# Recognition of a HicB-like antitoxin by a minibinder

The target was a bacterial protein containing a HicB-like antitoxin domain.

Target sequence: MLAPDTLSRPEAQVQYHFSAIVGHDAHGYWAKCPELQGCYTQGRTYEEALANLREAVGLHVEDRLALGEDIPQVEAISLITVEVAQ

Starting binder sequence: SKEEIEELMKEIYYLFTDEKARKKLAEEFKDFLSRPEVSKLSRDDKSDLVLQKLGLPSVDQGHKYANYDLLFRLARKFVAEAEKEIEKDKQ

Folding the sequences together gives this model.
């Protein structure tokens, strides 16, 4: 038996999952979301670059939804080593 | 040079955000965006080509420039708007 409230749920929030690559060079940290072309950010620290990336990703998603586009999603990410015999 | 690219990025920001400038730019890009080999591309690829035609490096160099993300997002909106106008002209 379902409670009456289970039929009238509040509007669900959609959650999206994205990859993040954080790198470091002579100018500081950069971050990239490979699923979203052009989504690059910078920061003075690892944490700042990543926080800026989260914000940029949010704006990319908002823009894509406003245009009626699908949102690219990653279902899984693995880091593997590939051996090459020479 | 990096300085020249950064100055160009300021001009492109104006072109995308000023309504009159953006509409004039859309007319200038109409033929390009209508080419069969371009019209079938993704919005990302079209946006990259638009920015390159405006003088910016390819999107894979975008990490080198502050605010490149903003310009790329504006280019995507510009392409969407320009393509709506192209579609209206066909009807």
């Amino acid at each position: 038996m379902l409670a009456p409230d289970t039929l009238s749920r509040p509007e669900a929030q959609v959650q999206y999952h994205f990859s993040a690559i954080v790198g470091h060079d002579a100018h500081g940290y950069w971050a990239k979301c490979p699923e979203l072309q052009g989504c690059y950010t910078q920061g003075r620290t690892y944490e700042e670059a990543l926080a800026n990336l989260r914000e940029a990703v949010g704006l990319h998603v908002e823009d894509r939804l406003a245009l009626g586009e699908d949102i690219p999603q990653v279902e899984a990410i693995s880091l593997i080593t590939v051996e090459v015999a020479q | 040079s990096k300085e020249e690219i950064e100055e160009l990025m300021k001009e492109i920001y104006y072109l995308f955000t000023d309504e009159k400038a953006r509409k004039k730019l859309a007319e200038e890009f109409k033929d390009f965006l209508s080419r069969p080999e371009v019209s079938k591309l993704s919005r990302d690829d079209k946006s990259d080509l638009v920015l390159q035609k405006l003088g910016l490096p390819s999107v894979d160099q975008g990490h080198k420039y502050a605010n490149y993300d903003l310009l790329f997002r504006l280019a995507r909106k510009f392409v969407a708007e320009a393509e709506k106008e192209i579609e209206k002209d066909k009807q």

All structures and binding outcomes described here came from computation, and none was measured.

## The charged side chains of helices 4 and 6

The first trial changed binder Arg43 to Lys and Arg73 to Leu, and was predicted to destabilize the complex greatly. Arg43, in helix 4, had formed a salt bridge with target Glu69. Arg73, in helix 6, had lain against target Leu59 and His60 and paired with target Asp63. Lysine keeps the charge with a shorter reach, whereas leucine discards it, but the variant could not be placed reliably on the target and neither change could be singled out.

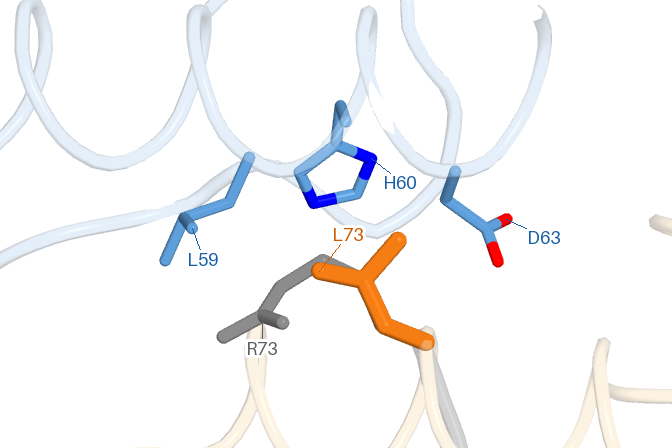
Binder Arg73 to Leu, with the old side chain in gray, the new one in orange, and target Leu59, His60 and Asp63 in blue. Throughout, dashed lines are the polar contacts of just the one model drawn; the text follows the consensus of the predictions, so the two can differ.

Changing binder Arg43 to His and Tyr68 to Trp scored far below the starting design. Tyr68, in helix 6, had rested against Tyr40 on a target strand. The pair enlarged that ring while removing the arginine that reached target Glu69, and no dependable binding mode emerged.

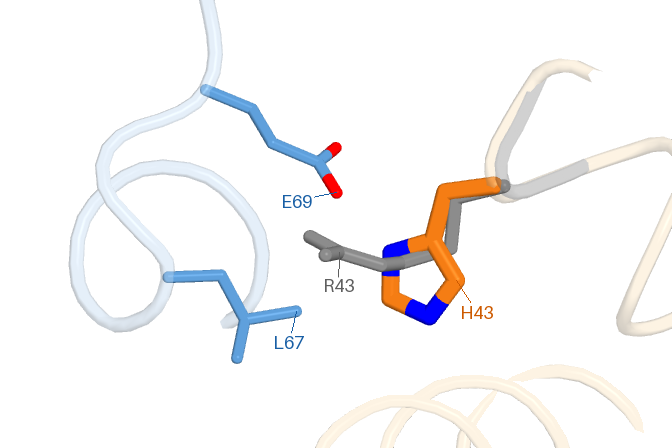
Binder Arg43 to His, beside target Leu67 and Glu69.

The next trial, binder Arg43 to Glu with Asp69 to Gly, was predicted to be severely damaging. Asp69, in helix 6, had hydrogen-bonded to target His60. Glycine cannot make that side-chain bond and tends to loosen helices, while glutamate might repel target Glu69. Both explanations remained conjectural, because the binder's placement was uncertain.

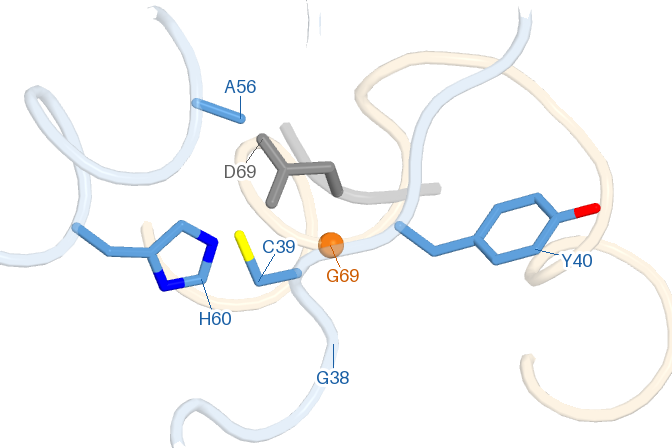
Binder Asp69 to Gly, with target Gly38, Cys39, Tyr40, Ala56 and His60.

## Helix 5 and the target strand

Changing binder His63 to Leu, in helix 5, was predicted to be deleterious. The histidine had leaned on target Tyr40 and made a backbone hydrogen bond with target Gln42. Leucine held no lasting contact, and the binder shifted. Binder Tyr13 gained a hydrogen bond to target Glu55, and binder Ala66 met target Tyr40 and Thr41. These gains apparently did not repay the loss of the salt bridges from binder Arg43 and Asp44 to target Glu69 and Arg64.

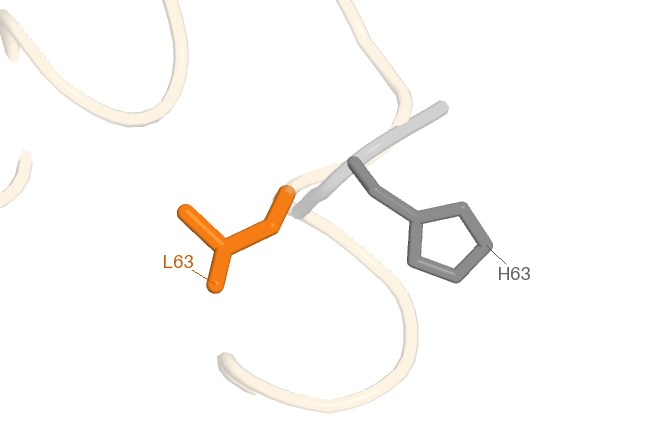
Binder His63 to Leu, with the old binder superimposed on the new pose.

## Around the target's helix and loops

Binder Asp44 to Ser, combined with Arg73 to Tyr, scored far below the starting design. Asp44, in helix 4, had touched target Gln37 while pairing with target Arg64. Each change removed a charge that complemented the target helix, a plausible cause, although there was no trustworthy model of the complex to confirm it.

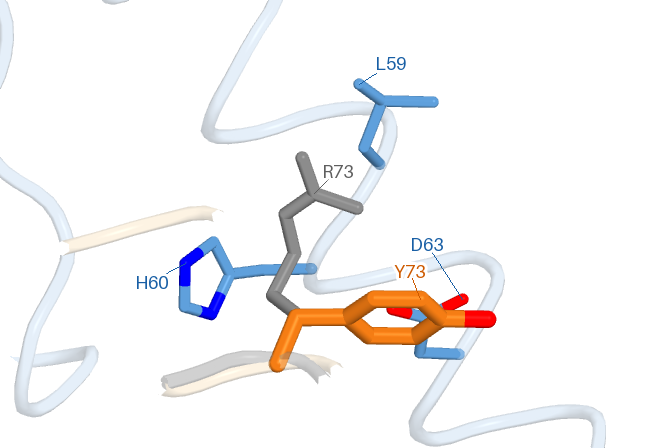
Binder Arg73 to Tyr, overlaid on the earlier design's pose, near target Leu59, His60 and Asp63.

Binder Arg43 to Tyr, made alone, was predicted to be strongly destabilizing. The variant found no well-defined position on the target. A rigid, neutral ring seemed a poor substitute for the flexible cation that had met target Glu69.

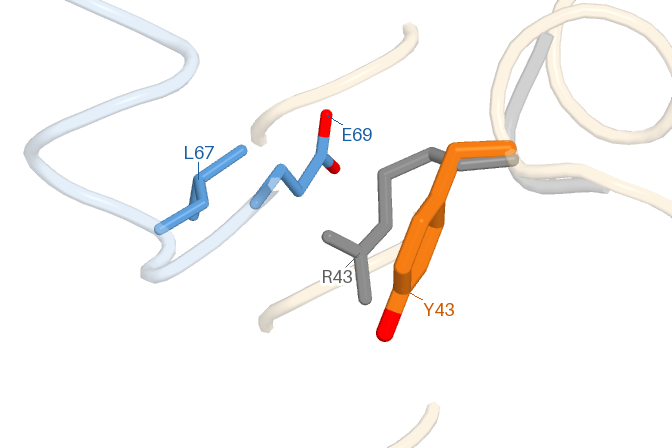
Binder Arg43 to Tyr, overlaid on the earlier design's pose, near target Leu67 and Glu69.

Changing binder Asp44 to Asn scored below the starting design. The amide still lay against target Gln37 and hydrogen-bonded to it, but the salt bridge with target Arg64 disappeared, as did the bond from binder Asp69 to target His60. Because asparagine nearly matches aspartate in shape, the result pointed to the value of the charge.

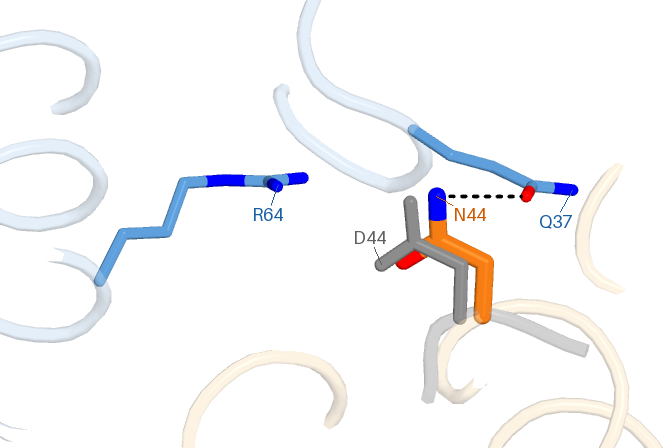
Binder Asp44 to Asn, beside target Gln37 and Arg64.

Binder Arg76 to Tyr, in helix 6, was predicted to be highly deleterious. The arginine had paired with target Glu69 while lying against the like-charged target Arg64. Tyrosine removed that potential repulsion, contacted target Arg64, Leu67 and Glu69, and hydrogen-bonded to the glutamate. Binder Tyr65 also gained a backbone hydrogen bond with target Gln42. The lost ion pair was probably worth more than these neutral contacts.

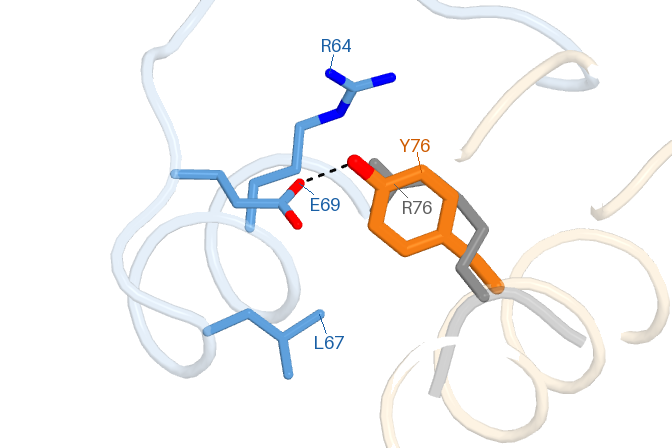
Binder Arg76 to Tyr, among target Arg64, Leu67 and Glu69.

Binder Arg43 to His, this time by itself, was predicted to be damaging. A hydrogen bond replaced the salt bridge with target Glu69, and binder Asp69 lost its bond to target His60 while coming against target Cys39. The shorter, mostly neutral histidine appeared to replace arginine only in part. The penalty was smaller than when Tyr68 to Trp accompanied it, suggesting that the tryptophan had added harm.

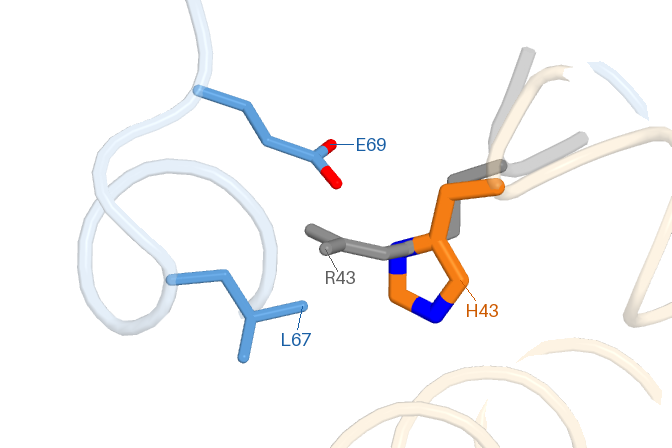
Binder Arg43 to His, with target Leu67 and Glu69.

A trial changing binder Phe72 to Ser and Lys77 to His, both in helix 6, scored below the starting design. The phenyl ring had covered Gln37 and Gly38 in a target loop, which serine only grazed. His77 contacted target Asp63 and Leu67, but offered the aspartate a hydrogen bond in place of lysine's salt bridge. Either loss could have outweighed a new backbone hydrogen bond between binder Asp44 and target Gln37.

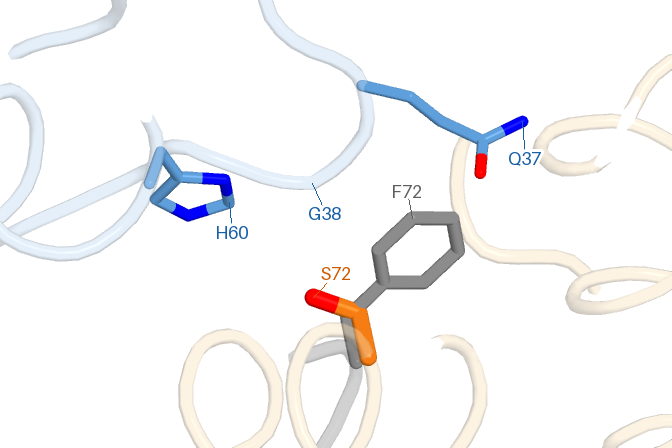
Binder Phe72 to Ser, near target Gln37, Gly38 and His60.

Changing binder Arg43 to Asn and Arg76 to Asn was predicted to destabilize the complex severely. Both arginines had converged on target Glu69, and short, neutral amides would presumably leave it without a charged partner in the binder. The modelled arrangement was too uncertain to reveal new contacts, and the starting sequence remained the best design so far.

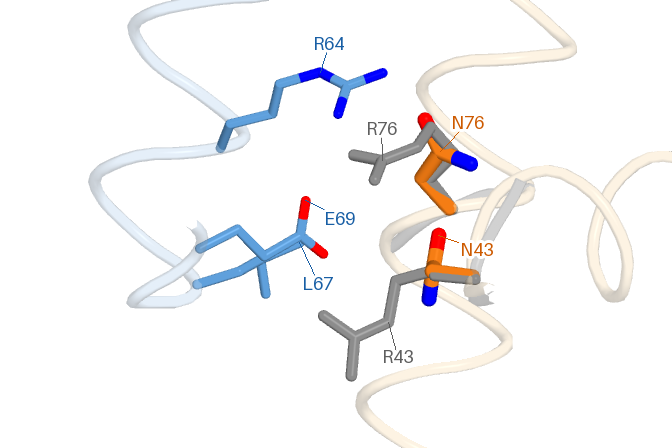
Binder Arg76 to Asn and Arg43 to Asn, overlaid on the earlier design's pose, with target Arg64, Leu67 and Glu69.

## The middle of helix 6

Binder Phe72 to Tyr, together with Ala82 to Val, was predicted to be beneficial, and both changes were carried forward. Tyrosine kept the ring against target Gln37 and Gly38 and added a hydrogen bond to the glutamine, with which binder Asp44 also gained a backbone hydrogen bond. Position 82, farther along helix 6, had no persistent target contact before or after. An aromatic ring with a polar tip plausibly suited this loop, but neither change was tested alone.

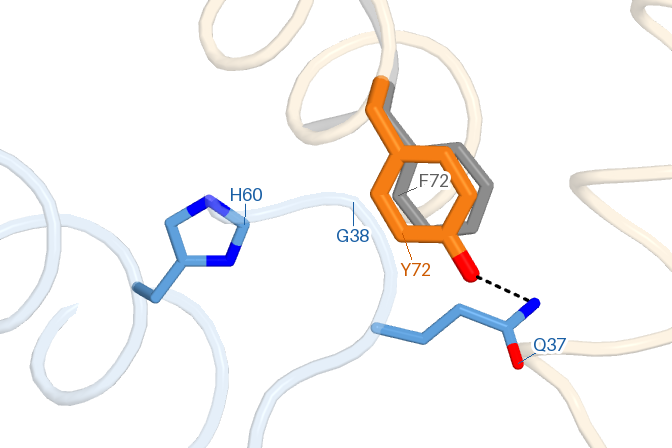
Binder Phe72 to Tyr, near target Gln37, Gly38 and His60.

Binder Arg73 to Thr scored far below the best design so far, which now carried Tyr72 and Val82. Threonine hydrogen-bonded to target His60 and touched target Asp63, but lost the salt bridge and the contact with target Leu59. That aspartate also gave up its pairing with binder Lys77 and engaged binder Arg76 instead. Arginine's length and charge both seemed useful along this helix.

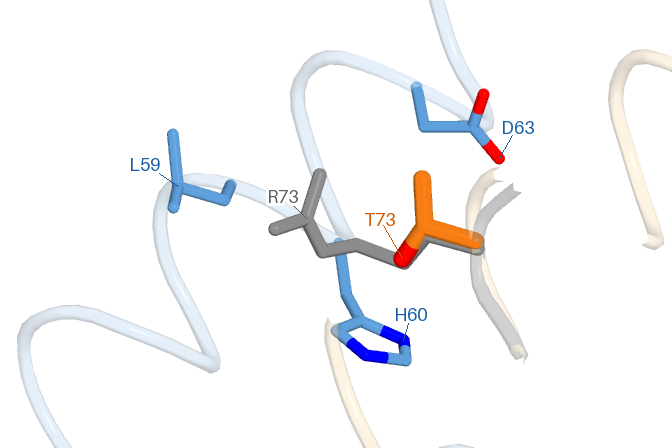
Binder Arg73 to Thr, facing target Leu59, His60 and Asp63.

Changing binder Tyr65 to Trp and Tyr72 to Arg was predicted to be very damaging. Tyr65, in a loop, had only brushed target Gln42, whereas Tyr72 had sat against target Gln37 and Gly38. Losing the latter ring was a plausible cause, but the variant had no reliable bound structure, and the bulkier tryptophan could not be excluded.

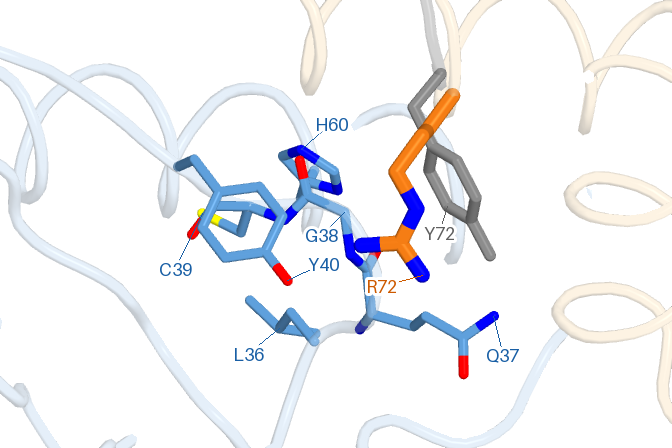
Binder Tyr72 to Arg, overlaid on the earlier design's pose, with target Leu36 through Tyr40 and His60.

Binder Asp69 to Ser was predicted to stabilize the complex and was retained. In the best design so far, the aspartate had no longer bonded to target His60, merely skimming it and the nearby target Gly38, Cys39, Tyr40 and Ala56. Serine restored the hydrogen bond. A small hydroxyl may have fitted here better than a carboxylate, which is costly to withdraw from water without a good partner.

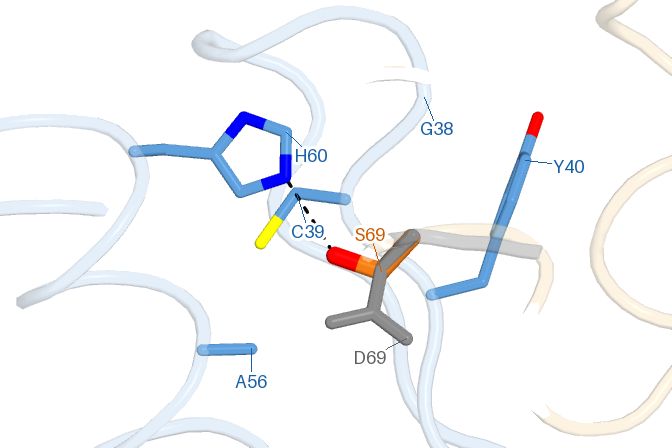
Binder Asp69 to Ser, with target Gly38, Cys39, Tyr40, Ala56 and His60.

## The aspartates of helices 4 and 5

Binder Asp60 to Glu, in helix 5, was predicted to be neutral relative to the design carrying Ser69, and was not kept. Both side chains made only glancing contact with target Tyr40, so the added length apparently found nothing to engage.

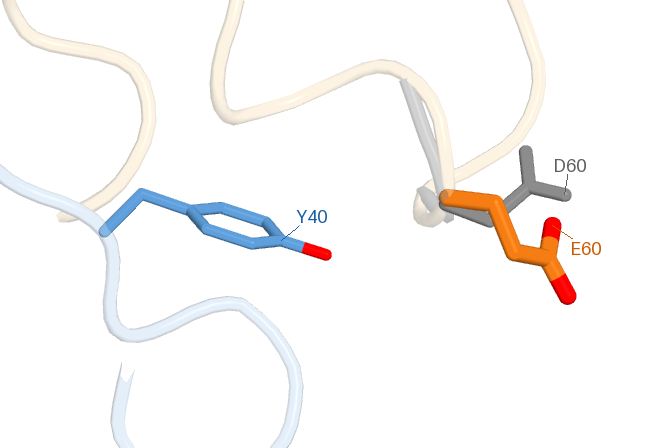
Binder Asp60 to Glu, beside target Tyr40.

Binder Asp48 to Asn with Arg73 to Tyr scored far below the best design so far. Asp48, in helix 4, had scarcely reached target Gln37, while Arg73 had paired with target Asp63. No credible complex emerged. The result agreed with the other replacements of Arg73, although this trial could not apportion the damage.

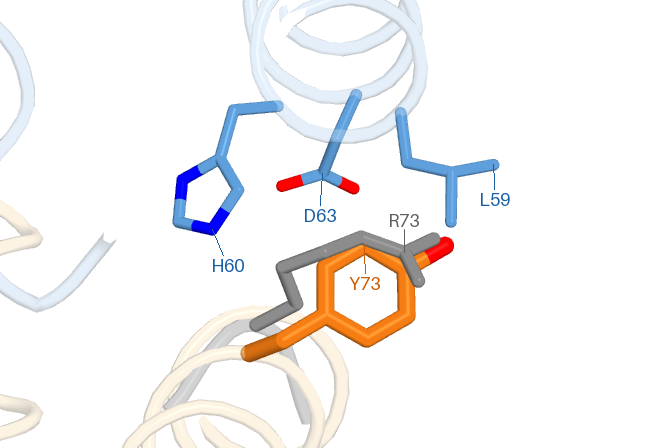
Binder Arg73 to Tyr, facing target Leu59, His60 and Asp63.

Binder Asp44 to Asn, now made on the design carrying Ser69, was predicted to be deleterious. Asparagine stayed against target Gln37 but lost the backbone hydrogen bond to it and the salt bridge with target Arg64. Closer contact between binder Arg43 and target Glu69 did not compensate, again suggesting that position 44 needed its negative charge.

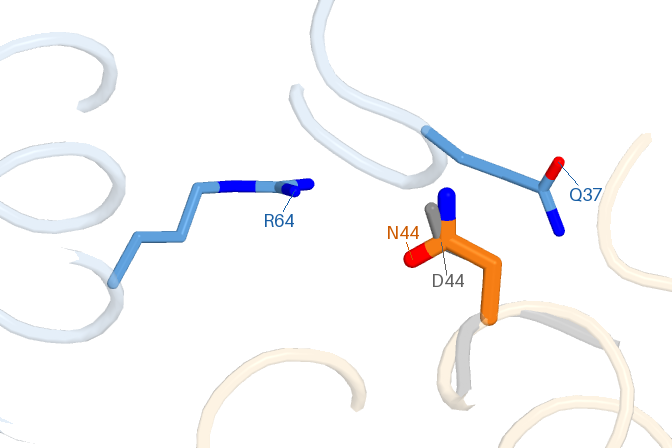
Binder Asp44 to Asn, with target Gln37 and Arg64.

## The interface as a whole

The best design overall combined Asp69 to Ser, Phe72 to Tyr and Ala82 to Val. It scored far above the starting design, and its interface was predicted with confidence.

Final binder sequence: SKEEIEELMKEIYYLFTDEKARKKLAEEFKDFLSRPEVSKLSRDDKSDLVLQKLGLPSVDQGHKYANYSLLYRLARKFVAEVEKEIEKDKQ

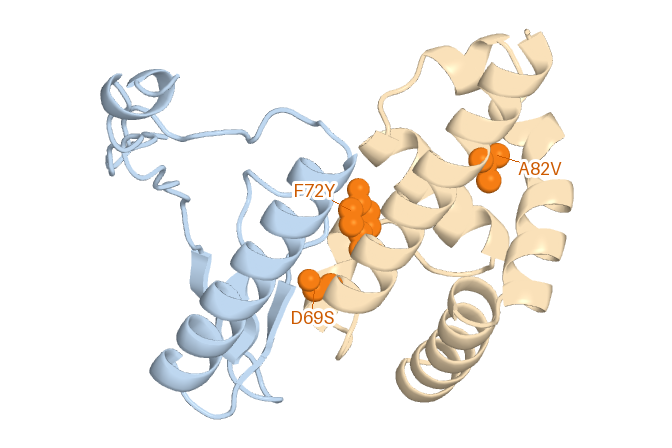
The final complex, with the target in pale blue, the binder in pale orange, and the side chains that differ from the start as orange spheres.

The predictions favored a binder that matched the charges on and beside the target's helix. Binder Arg43 and Arg76 paired with target Glu69, binder Arg73 and Lys77 with target Asp63, and binder Asp44 with target Arg64. The long side chain of Arg73 also covered target Leu59 and His60, while binder Ala80 met target Leu67.

Elsewhere, they favored rings and uncharged polar groups: binder Tyr72 over target Gln37 and Gly38, and a small hydroxyl at binder position 69 for target His60. Binder His63 and Tyr68 lay against target Tyr40, with backbone hydrogen bonds linking binder Val59 and His63 to that strand.

They disfavored neutral replacements at binder positions 43, 44, 73 and 76, even those that made new hydrogen bonds, as well as leucine at position 63. On the weaker evidence of paired changes, they also argued against removing the ring at binder position 72 or enlarging the one at 68.